Reading the interface between a minibinder and Anapc10

Anapc10 is a subunit of the anaphase-promoting complex, and this version, possibly a single domain, comes from Apansporoblastina. The site takes in a strand near its N-terminus, the loop and short helix that follow, and the C-terminal tail.

Target sequence: MIEFQLSSSKRGYGLKELLLEDLKEYWSSDAVLPHRITILFNKKEFIYSIELYLSFSKDESYTPENVNWYFNGVERSVNLTEPEGWTAFMICDKTAKIDLVITGNHTDGKDSHVRNLRIKKSPEEIFYF

Starting binder, 84 residues: MEFSKEIEEKLKELPEEVAEEVRKILKALKENGVDEVEMKVFEKKGNLIIVLSFPAKKVDKEKLKFADYELPEGWVEIALVVSQ

Structure prediction before any mutation:
């Protein structure tokens, strides 16, 4: 069992849209920065990466640029440059909780769009859900 | 009945173990002052996905153990993904 939480969502643009495999759909936040995705497993799982499908060409100022993520007391950060496609946030550890925090968007955008999320157990193995 | 007849009917269509987990979350939400919840159920790749949406303004952050963030205006969502 996996639990997902979004810090905010625009009605019709929430977890259903984020978790479906239709890249025309997306999650849109509906708040001031930062925006957060929390992932909880019912027991520690080895996680290779969390991956978000991002599209600067479609989402422009709604595209995440500055992202922090947290697991097991570890903090990691990245600054993305006009991402287009699956963007990986590396874990490589056993964890029961992962937080991804969008702290900034391209062009000083307020709300973020994320078109899909997947979890990898290895470079080739998706944690199917 | 925790929130509505519609939610109770959706719970009855879930496997009992899944419905029990959803009821625990609904009870926690009610105990923390949430009085409005929307529930969606769908399938993806043999998994059952239950999405609960509720107004953020009614959540006491310190009483809910499954979320550790500042409460914005608008709606918060939680999803359970259960493999079959």
């Amino acid at each position: 069992m996996i639990e997902f939480q979004l810090s905010s969502s625009k009605r019709g643009y929430g977890l259903k849209e984020l978790l479906l495999e239709d890249l025309k759909e997306y999650w849109s936040s509906d708040a001031v920065l930062p925006h957060r995705i929390t992932i909880l497993f019912n027991k520690k799982e080895f996680i290779y990466s969390i991956e978000l499908y991002l599209s600067f060409s479609k989402d422009e100022s709604y595209t995440p640029e500055n992202v922090n993520w947290y697991f097991n007391g570890v903090e990691r950060s990245v600054n993305l440059t006009e991402p287009e496609g699956w963007t990986a946030f590396m874990i490589c550890d056993k964890t029961a909780k992962i937080d991804l925090v969008i702290t900034g968007n391209h062009t000083d955008g307020k709300d973020s769009h994320v078109r899909n999320l997947r979890i990898k157990k290895s470079p080739e193995e998706i944690f199917y859900f | 009945m925790e929130f509505s007849k519609e939610i109770e009917e959706k719970l009855k269509e879930l496997p009992e173990e899944v419905a029990e987990e959803v009821r625990k979350i609904l009870k926690a939400l009610k105990e923390n002052g949430v009085d409005e919840v929307e529930m969606k159920v769908f399938e993806k790749k043999g998994n059952l996905i239950i999405v609960l949406s509720f107004p953020a303004k009614k959540v006491d952050k310190e009483k809910l153990k499954f979320a550790d963030y500042e409460l914005p205006e608008g709606w918060v969502e939680i999803a359970l993904v259960v493999s079959q």

All structures and binding changes here are computed, and none has been confirmed by measurement. The binder's third strand pairs with the target's backbone at Ile2, Phe4, Leu6 and Ser9. Each trial applies its swaps to the working design, meaning the best one so far.

The first trial is F42D/K44W/A79F. Binder Phe42 rests against target Lys16 and Leu20, Lys44 hydrogen bonds to the target backbone at Leu19 and Phe129, and Ala79 pairs with target Phe4 beside Leu15. The swaps are expected to weaken the complex greatly. No reliable pose emerges. Phenylalanine may be too big at 79, and aspartate gives up a hydrophobic contact at 42, but the effects cannot be separated.

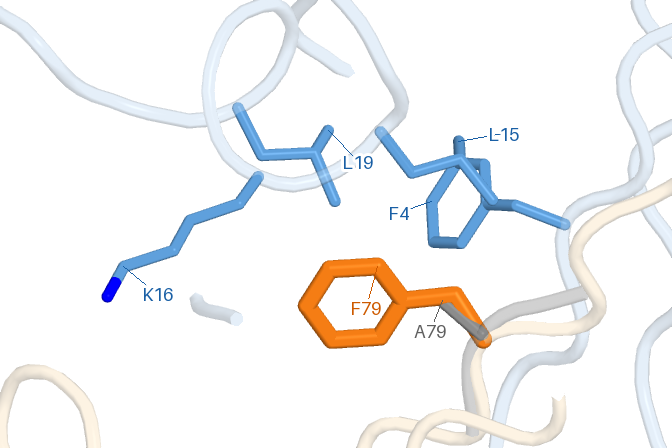
A79F near target Phe4, Leu15, Lys16 and Leu19, with the old side chain gray, the new one orange and the target's residues blue. Only one of the repeated predictions is pictured each time, with dashes for its possible hydrogen bonds; only those that persist from model to model count as bonds in the text.

Next comes V51K/E77T. Binder Val51 touches target Leu15, while Glu77 pairs with Leu6, lies against Gly14 and Leu15, and hydrogen bonds to the Leu15 backbone. Predicted affinity falls far below that of the working design. The binder cannot be placed with confidence. Lysine probably puts a charge in a greasy spot, and threonine may be too short to reach the Leu15 backbone.

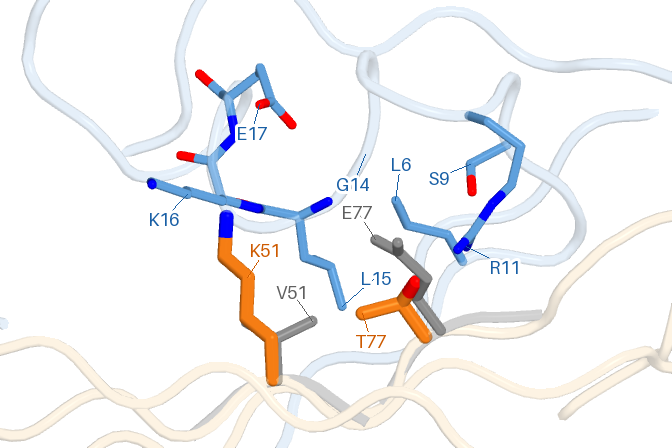
E77T and V51K laid onto the earlier design's pose, near target Leu6, Ser9, Gly14, Leu15 and Lys16.

E21Q/L80A alters two binder residues that touch target Met1: Glu21 in the second helix, and Leu80, which also meets target Glu3. This variant's binding is modelled as weaker than the working design's. Gln21 only grazes Met1, and Ala80 keeps Met1 but loses Glu3. Binder Ile49 and Ala79 gain contacts, yet Ile78 leaves Glu3 and Trp75 unpairs from Ser9, so thinner packing along the strand is a plausible cause.

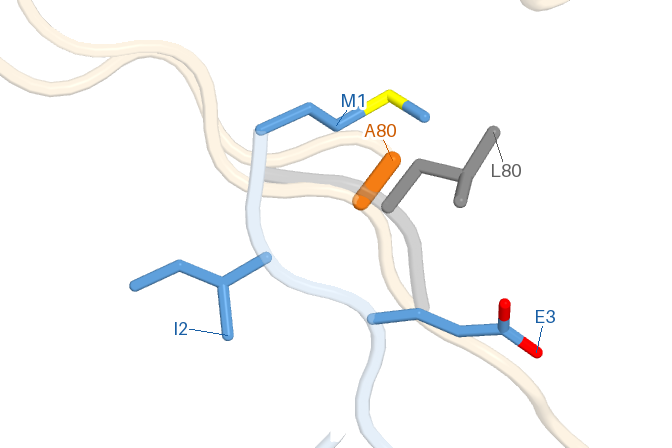
L80A beside target Met1, Ile2 and Glu3.

Y69Q/E77W replaces binder Tyr69, a loop residue against target Ser7, and Glu77 beside Leu15. Predicted affinity decreases. Gln69 hydrogen bonds to target Thr38. Trp77 still pairs with Leu6 and touches Ser9 and Leu15, but the bond to the Leu15 backbone goes, as does the pairing of binder Trp75 with Ser9. New contacts with target Tyr128 apparently do not make up for them.

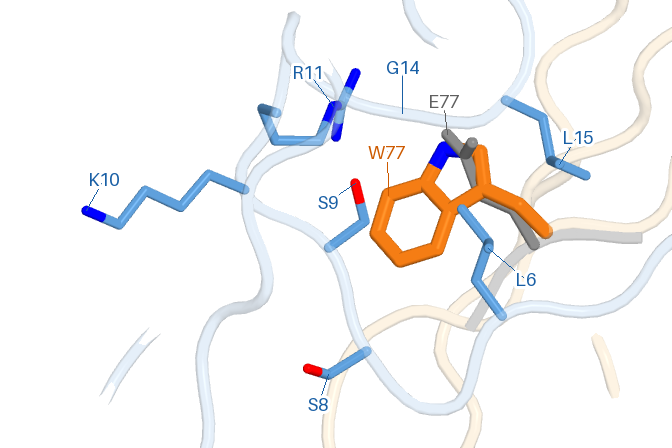
E77W among target Leu6, Ser9, Arg11, Gly14 and Leu15.

In W75Y/E77A, the binder's Glu77 changes along with Trp75, which pairs with target Ser9 and leans on Arg11. The binder's hold is predicted to loosen. The pose shifts, leaving Tyr75 without a lasting contact and Ala77 over by target Met1. This suggests that these side chains help keep the strand in register.

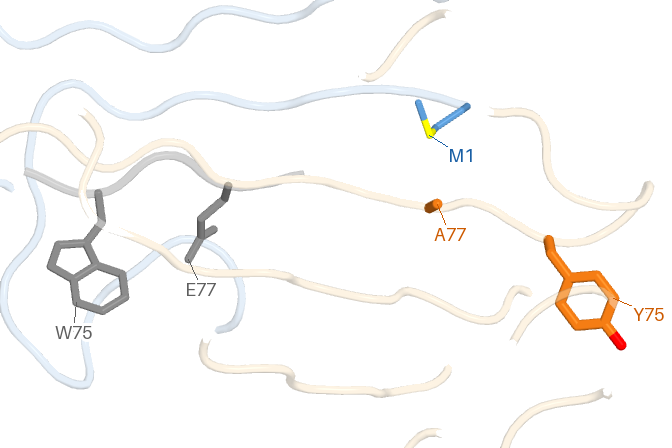
E77A and W75Y with target Met1, the old binder laid onto the new pose.

F66M/E73M/E77Q changes binder Phe66, which covers target Gln5, Glu73, which brushes Asp30, and again Glu77. The set is expected to weaken the complex. Gln77 keeps all the glutamate's contacts, whereas Met66 hardly reaches Gln5 and Met73 makes no steady contact. The loop swaps therefore look like the more likely cause.

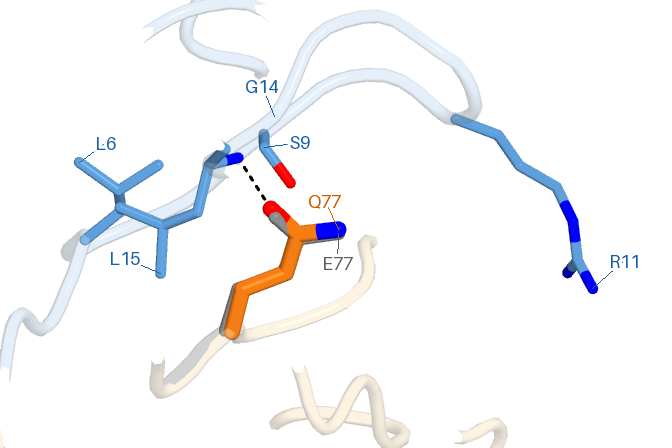
E77Q near target Leu6, Ser9, Arg11, Gly14 and Leu15.

E21Q/E38K involves binder Glu21, against target Met1, and Glu38, which forms a salt bridge with target Arg11. Computed affinity stands below the working design's. Gln21 still touches Met1, but Lys38 sets a positive charge near Arg11, binder Trp75 comes off that arginine, and binder Val82 loses Met1. Trading attraction for repulsion is the simplest reading.

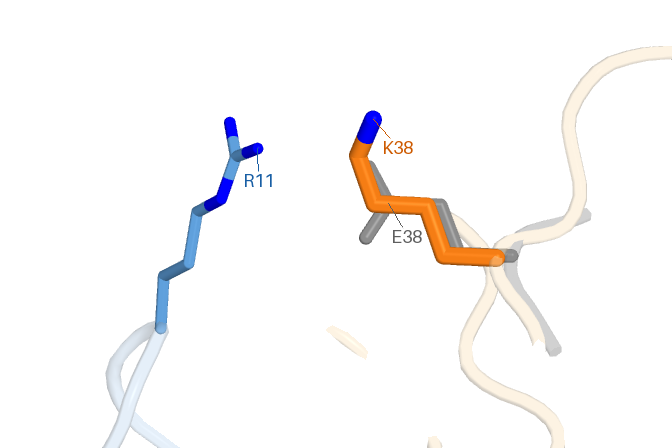
E38K next to target Arg11.

W75V/A79R changes two strand residues, binder Trp75 at target Ser9 and Arg11, and Ala79 at Phe4 and Leu15. Binding is assessed as far weaker in the model. No dependable pose is found. For a second time a large residue at 79 accompanies a severe drop, which hints at little room there, although Val75 may share the blame.

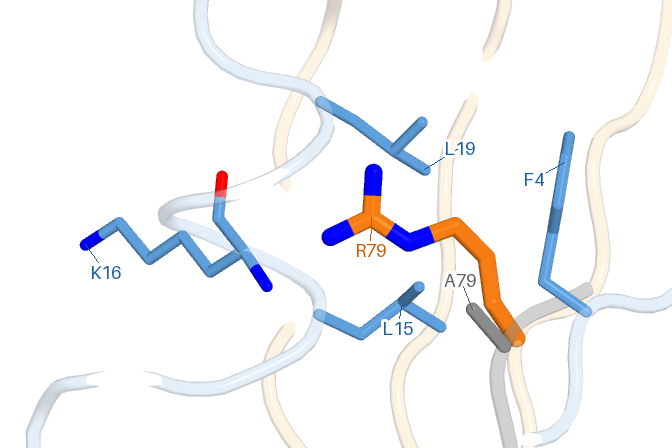
A79R near target Phe4, Leu15, Lys16 and Leu19.

K45R/W75R changes Trp75 again, together with binder Lys45, which forms a salt bridge with the target's Glu21 and touches Tyr128. Predicted affinity increases, and this becomes the working design. Arg45 retains both contacts. Arg75 keeps the Ser9 pairing, adds another hydrogen bond to Ser9 through its own backbone, and lies against Arg11 despite their like charges. Better seating of the strand's end may outweigh that repulsion, though Arg45 could also contribute.

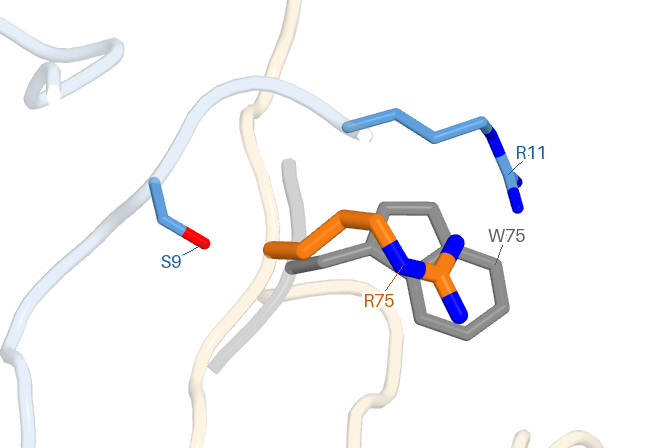
W75R beside target Ser9 and Arg11.

K40E/A79G follows. Binder Lys40 only skims target Lys16, and Ala79 still sits by Phe4 and Leu15. The modelled hold tightens, so both swaps carry forward. Glu40 forms a salt bridge with Lys16, replacing a like-charged neighbor with an opposite one. Gly79 gives up Leu15 but stays paired with Phe4, and binder Glu77 gains a hydrogen bond to Ser9. The salt bridge is an attractive explanation, and glycine may also let the strand settle closer.

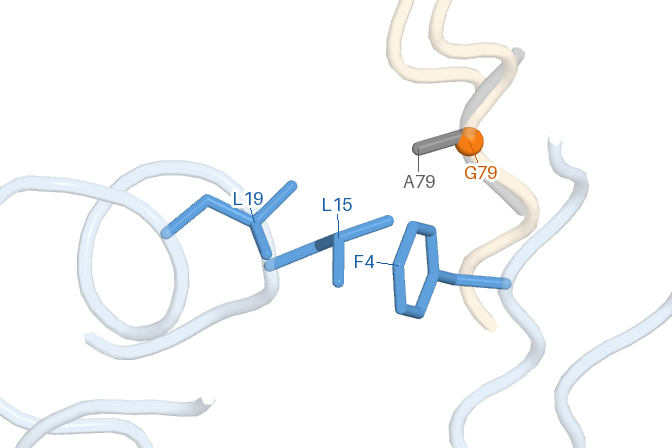
A79G near target Phe4, Leu15 and Leu19.

E21R/K27E/K61E changes binder Glu21, at target Met1, plus Lys27 and Lys61, neither of which regularly touches the target. The swaps are expected to leave the complex about as strong, and are not kept. Arg21 stays on Met1, adding a salt bridge to target Glu3 and a hydrogen bond to Asn42, while binder Glu40 loses its packing against Lys16. The new glutamates stay clear of the target. The contacts do not explain why the added bonds bring no gain.

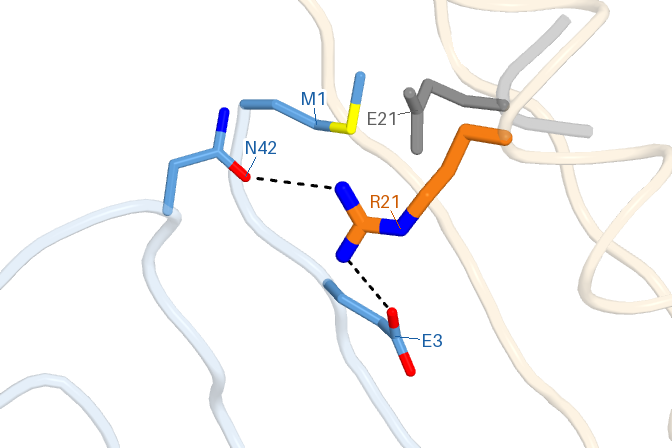
E21R with target Met1, Glu3 and Asn42.

E21R/Y69L/L80V pairs the same helix swap with changes at binder Tyr69, now without a steady contact, and Leu80, over target Met1 and Glu3. Predicted affinity comes in below the working design's. Arg21 again bridges to Glu3 and Leu69 finds Gln5, but Val80 reaches only Met1. Both trials that shorten Leu80 lose its Glu3 contact and fare worse, which suggests that length matters here.

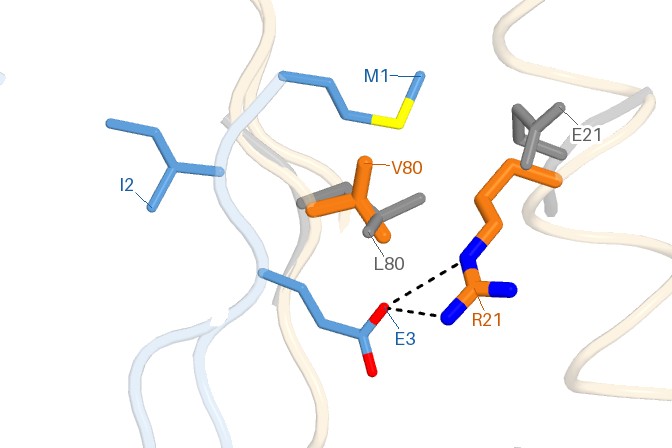
L80V and E21R near target Met1, Ile2 and Glu3.

Next is K44N/V76Q/E77Q. Binder Lys44 bonds to the target backbone at Leu19 and Phe129, Val76 lightly touches Leu6 and Ser7, and Glu77 bonds to Leu6, Ser9 and Leu15. This variant's binding is computed to be stronger, making it the working design. Asn44 keeps the Phe129 bond and rests against Leu20 and Phe129. Gln76 remains peripheral, and Gln77 keeps the Leu6 and Leu15 bonds but drops Ser9. More contacts are lost than gained, so they offer no clear explanation, and E77Q was also part of an earlier, weaker variant.

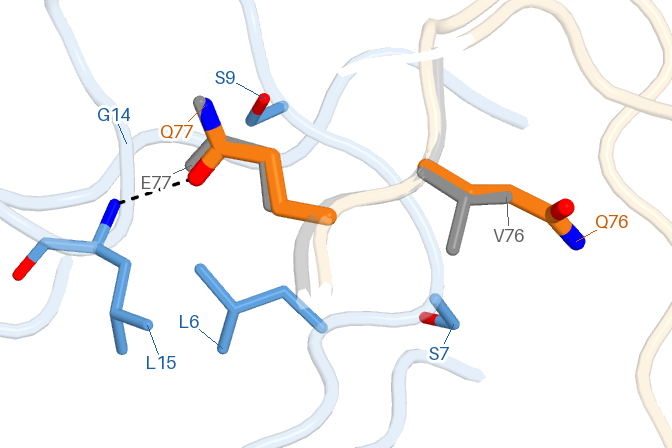
E77Q and V76Q near target Leu6, Ser7, Ser9, Gly14 and Leu15.

N32K/F42L/P72Y changes binder Asn32, which has no stable contact, Phe42, against target Lys16 and Leu20, and Pro72, which grazes Ala31. Predicted affinity roughly matches the working design's, which stays in place. Lys32 remains free, and Leu42 keeps only Leu20. Tyr72 touches target Ser7 and hydrogen bonds to Arg36, and binder Tyr69 picks up Glu3 and Gln5, but binder Gly74 loses its backbone bond to Asp30. The gains and losses may cancel.

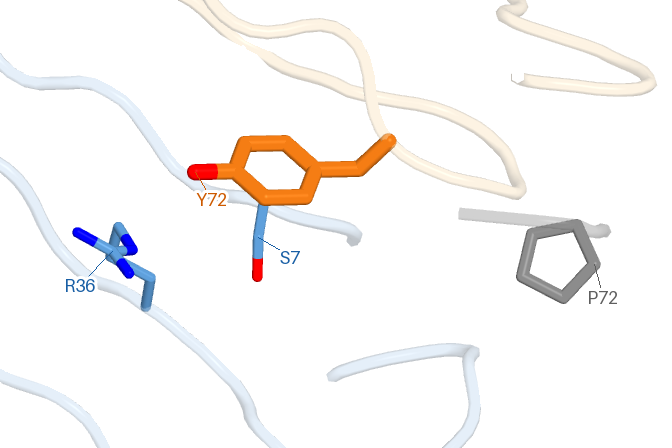
P72Y near target Ser7 and Arg36, the old binder laid onto the new pose.

R45K/R75Y/V81S alters binder Arg45, at target Glu21, Tyr128 and Phe129; Arg75, paired with Ser9; and Val81, which pairs with Ile2 and nestles against Phe4 and Phe129. The predicted hold loosens sharply. The pose shifts, Tyr75 disengages, and Ser81 loses Phe4, while Lys45 keeps the salt bridge. Both trials with Tyr75 shift the pose, so it is a suspect, as is a polar serine between two aromatic rings.

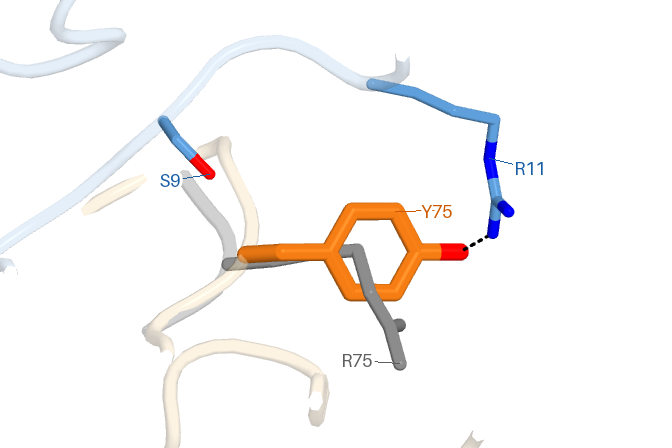
R75Y near target Ser9 and Arg11.

R45G/R75I replaces the same two binder arginines, one at the target's Glu21 and tail and the other at Ser9. The swaps are expected to weaken the complex greatly. Ile75 still pairs with Ser9, but Gly45 makes no lasting contact and binder Asn44 lets go of Phe129. Binder Asn47 and Ile78 each gain a contact, yet losing the salt bridge and much of the grip on the tail probably matters more.

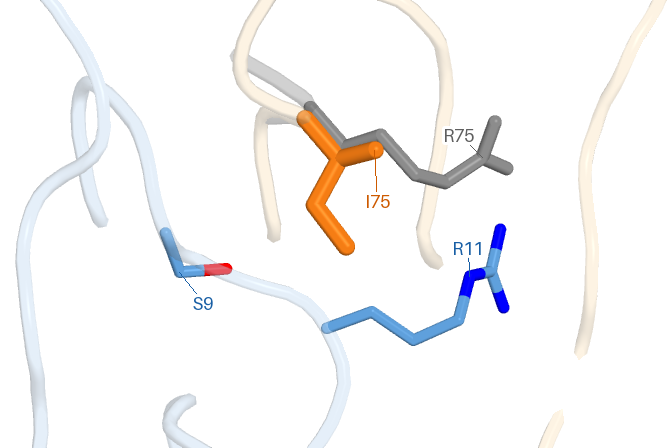
R75I near target Ser9 and Arg11.

The best design overall carries K40E/K44N/K45R/W75R/V76Q/E77Q/A79G. It is predicted to bind far better than the starting binder, with a confidently modelled interface.

Final sequence: MEFSKEIEEKLKELPEEVAEEVRKILKALKENGVDEVEMEVFENRGNLIIVLSFPAKKVDKEKLKFADYELPEGRQQIGLVVSQ

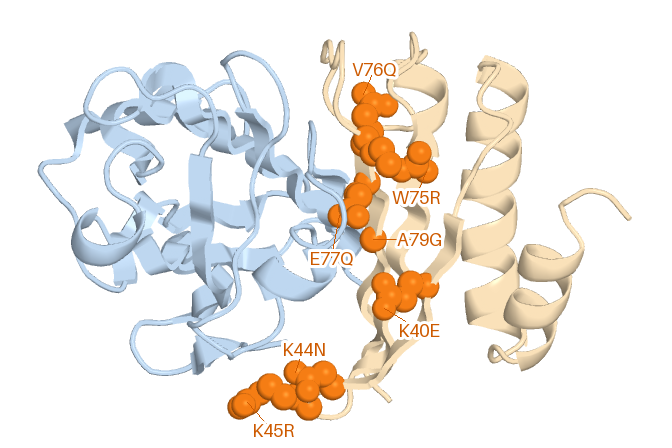
The final complex, with the target pale blue, the binder pale orange and side chains that differ from the start as orange spheres.

Since every trial combines swaps, single-position preferences are inferences. The predictions favor a binder strand, residues 75 to 81, that pairs with target Ser9, Leu6, Phe4 and Ile2. Along it they favor arginine at 75, glutamine or glutamate at 77 to reach the Leu15 backbone, glycine or alanine at 79, leucine at 80 and a hydrophobic residue at 81. Around it they favor acids at binder 38 and 40, facing target Arg11 and Lys16, and hydrophobic side chains at 42, 51 and 66, facing Leu20, Leu15 and Gln5. At the other end, they favor asparagine at 44 for the target's Phe129 backbone and a long basic residue at 45 for its Glu21 and Tyr128. They argue against bulk at 79, tyrosine at 75, lysine at 38 or 51, and shortening the side chains at 45 or 80.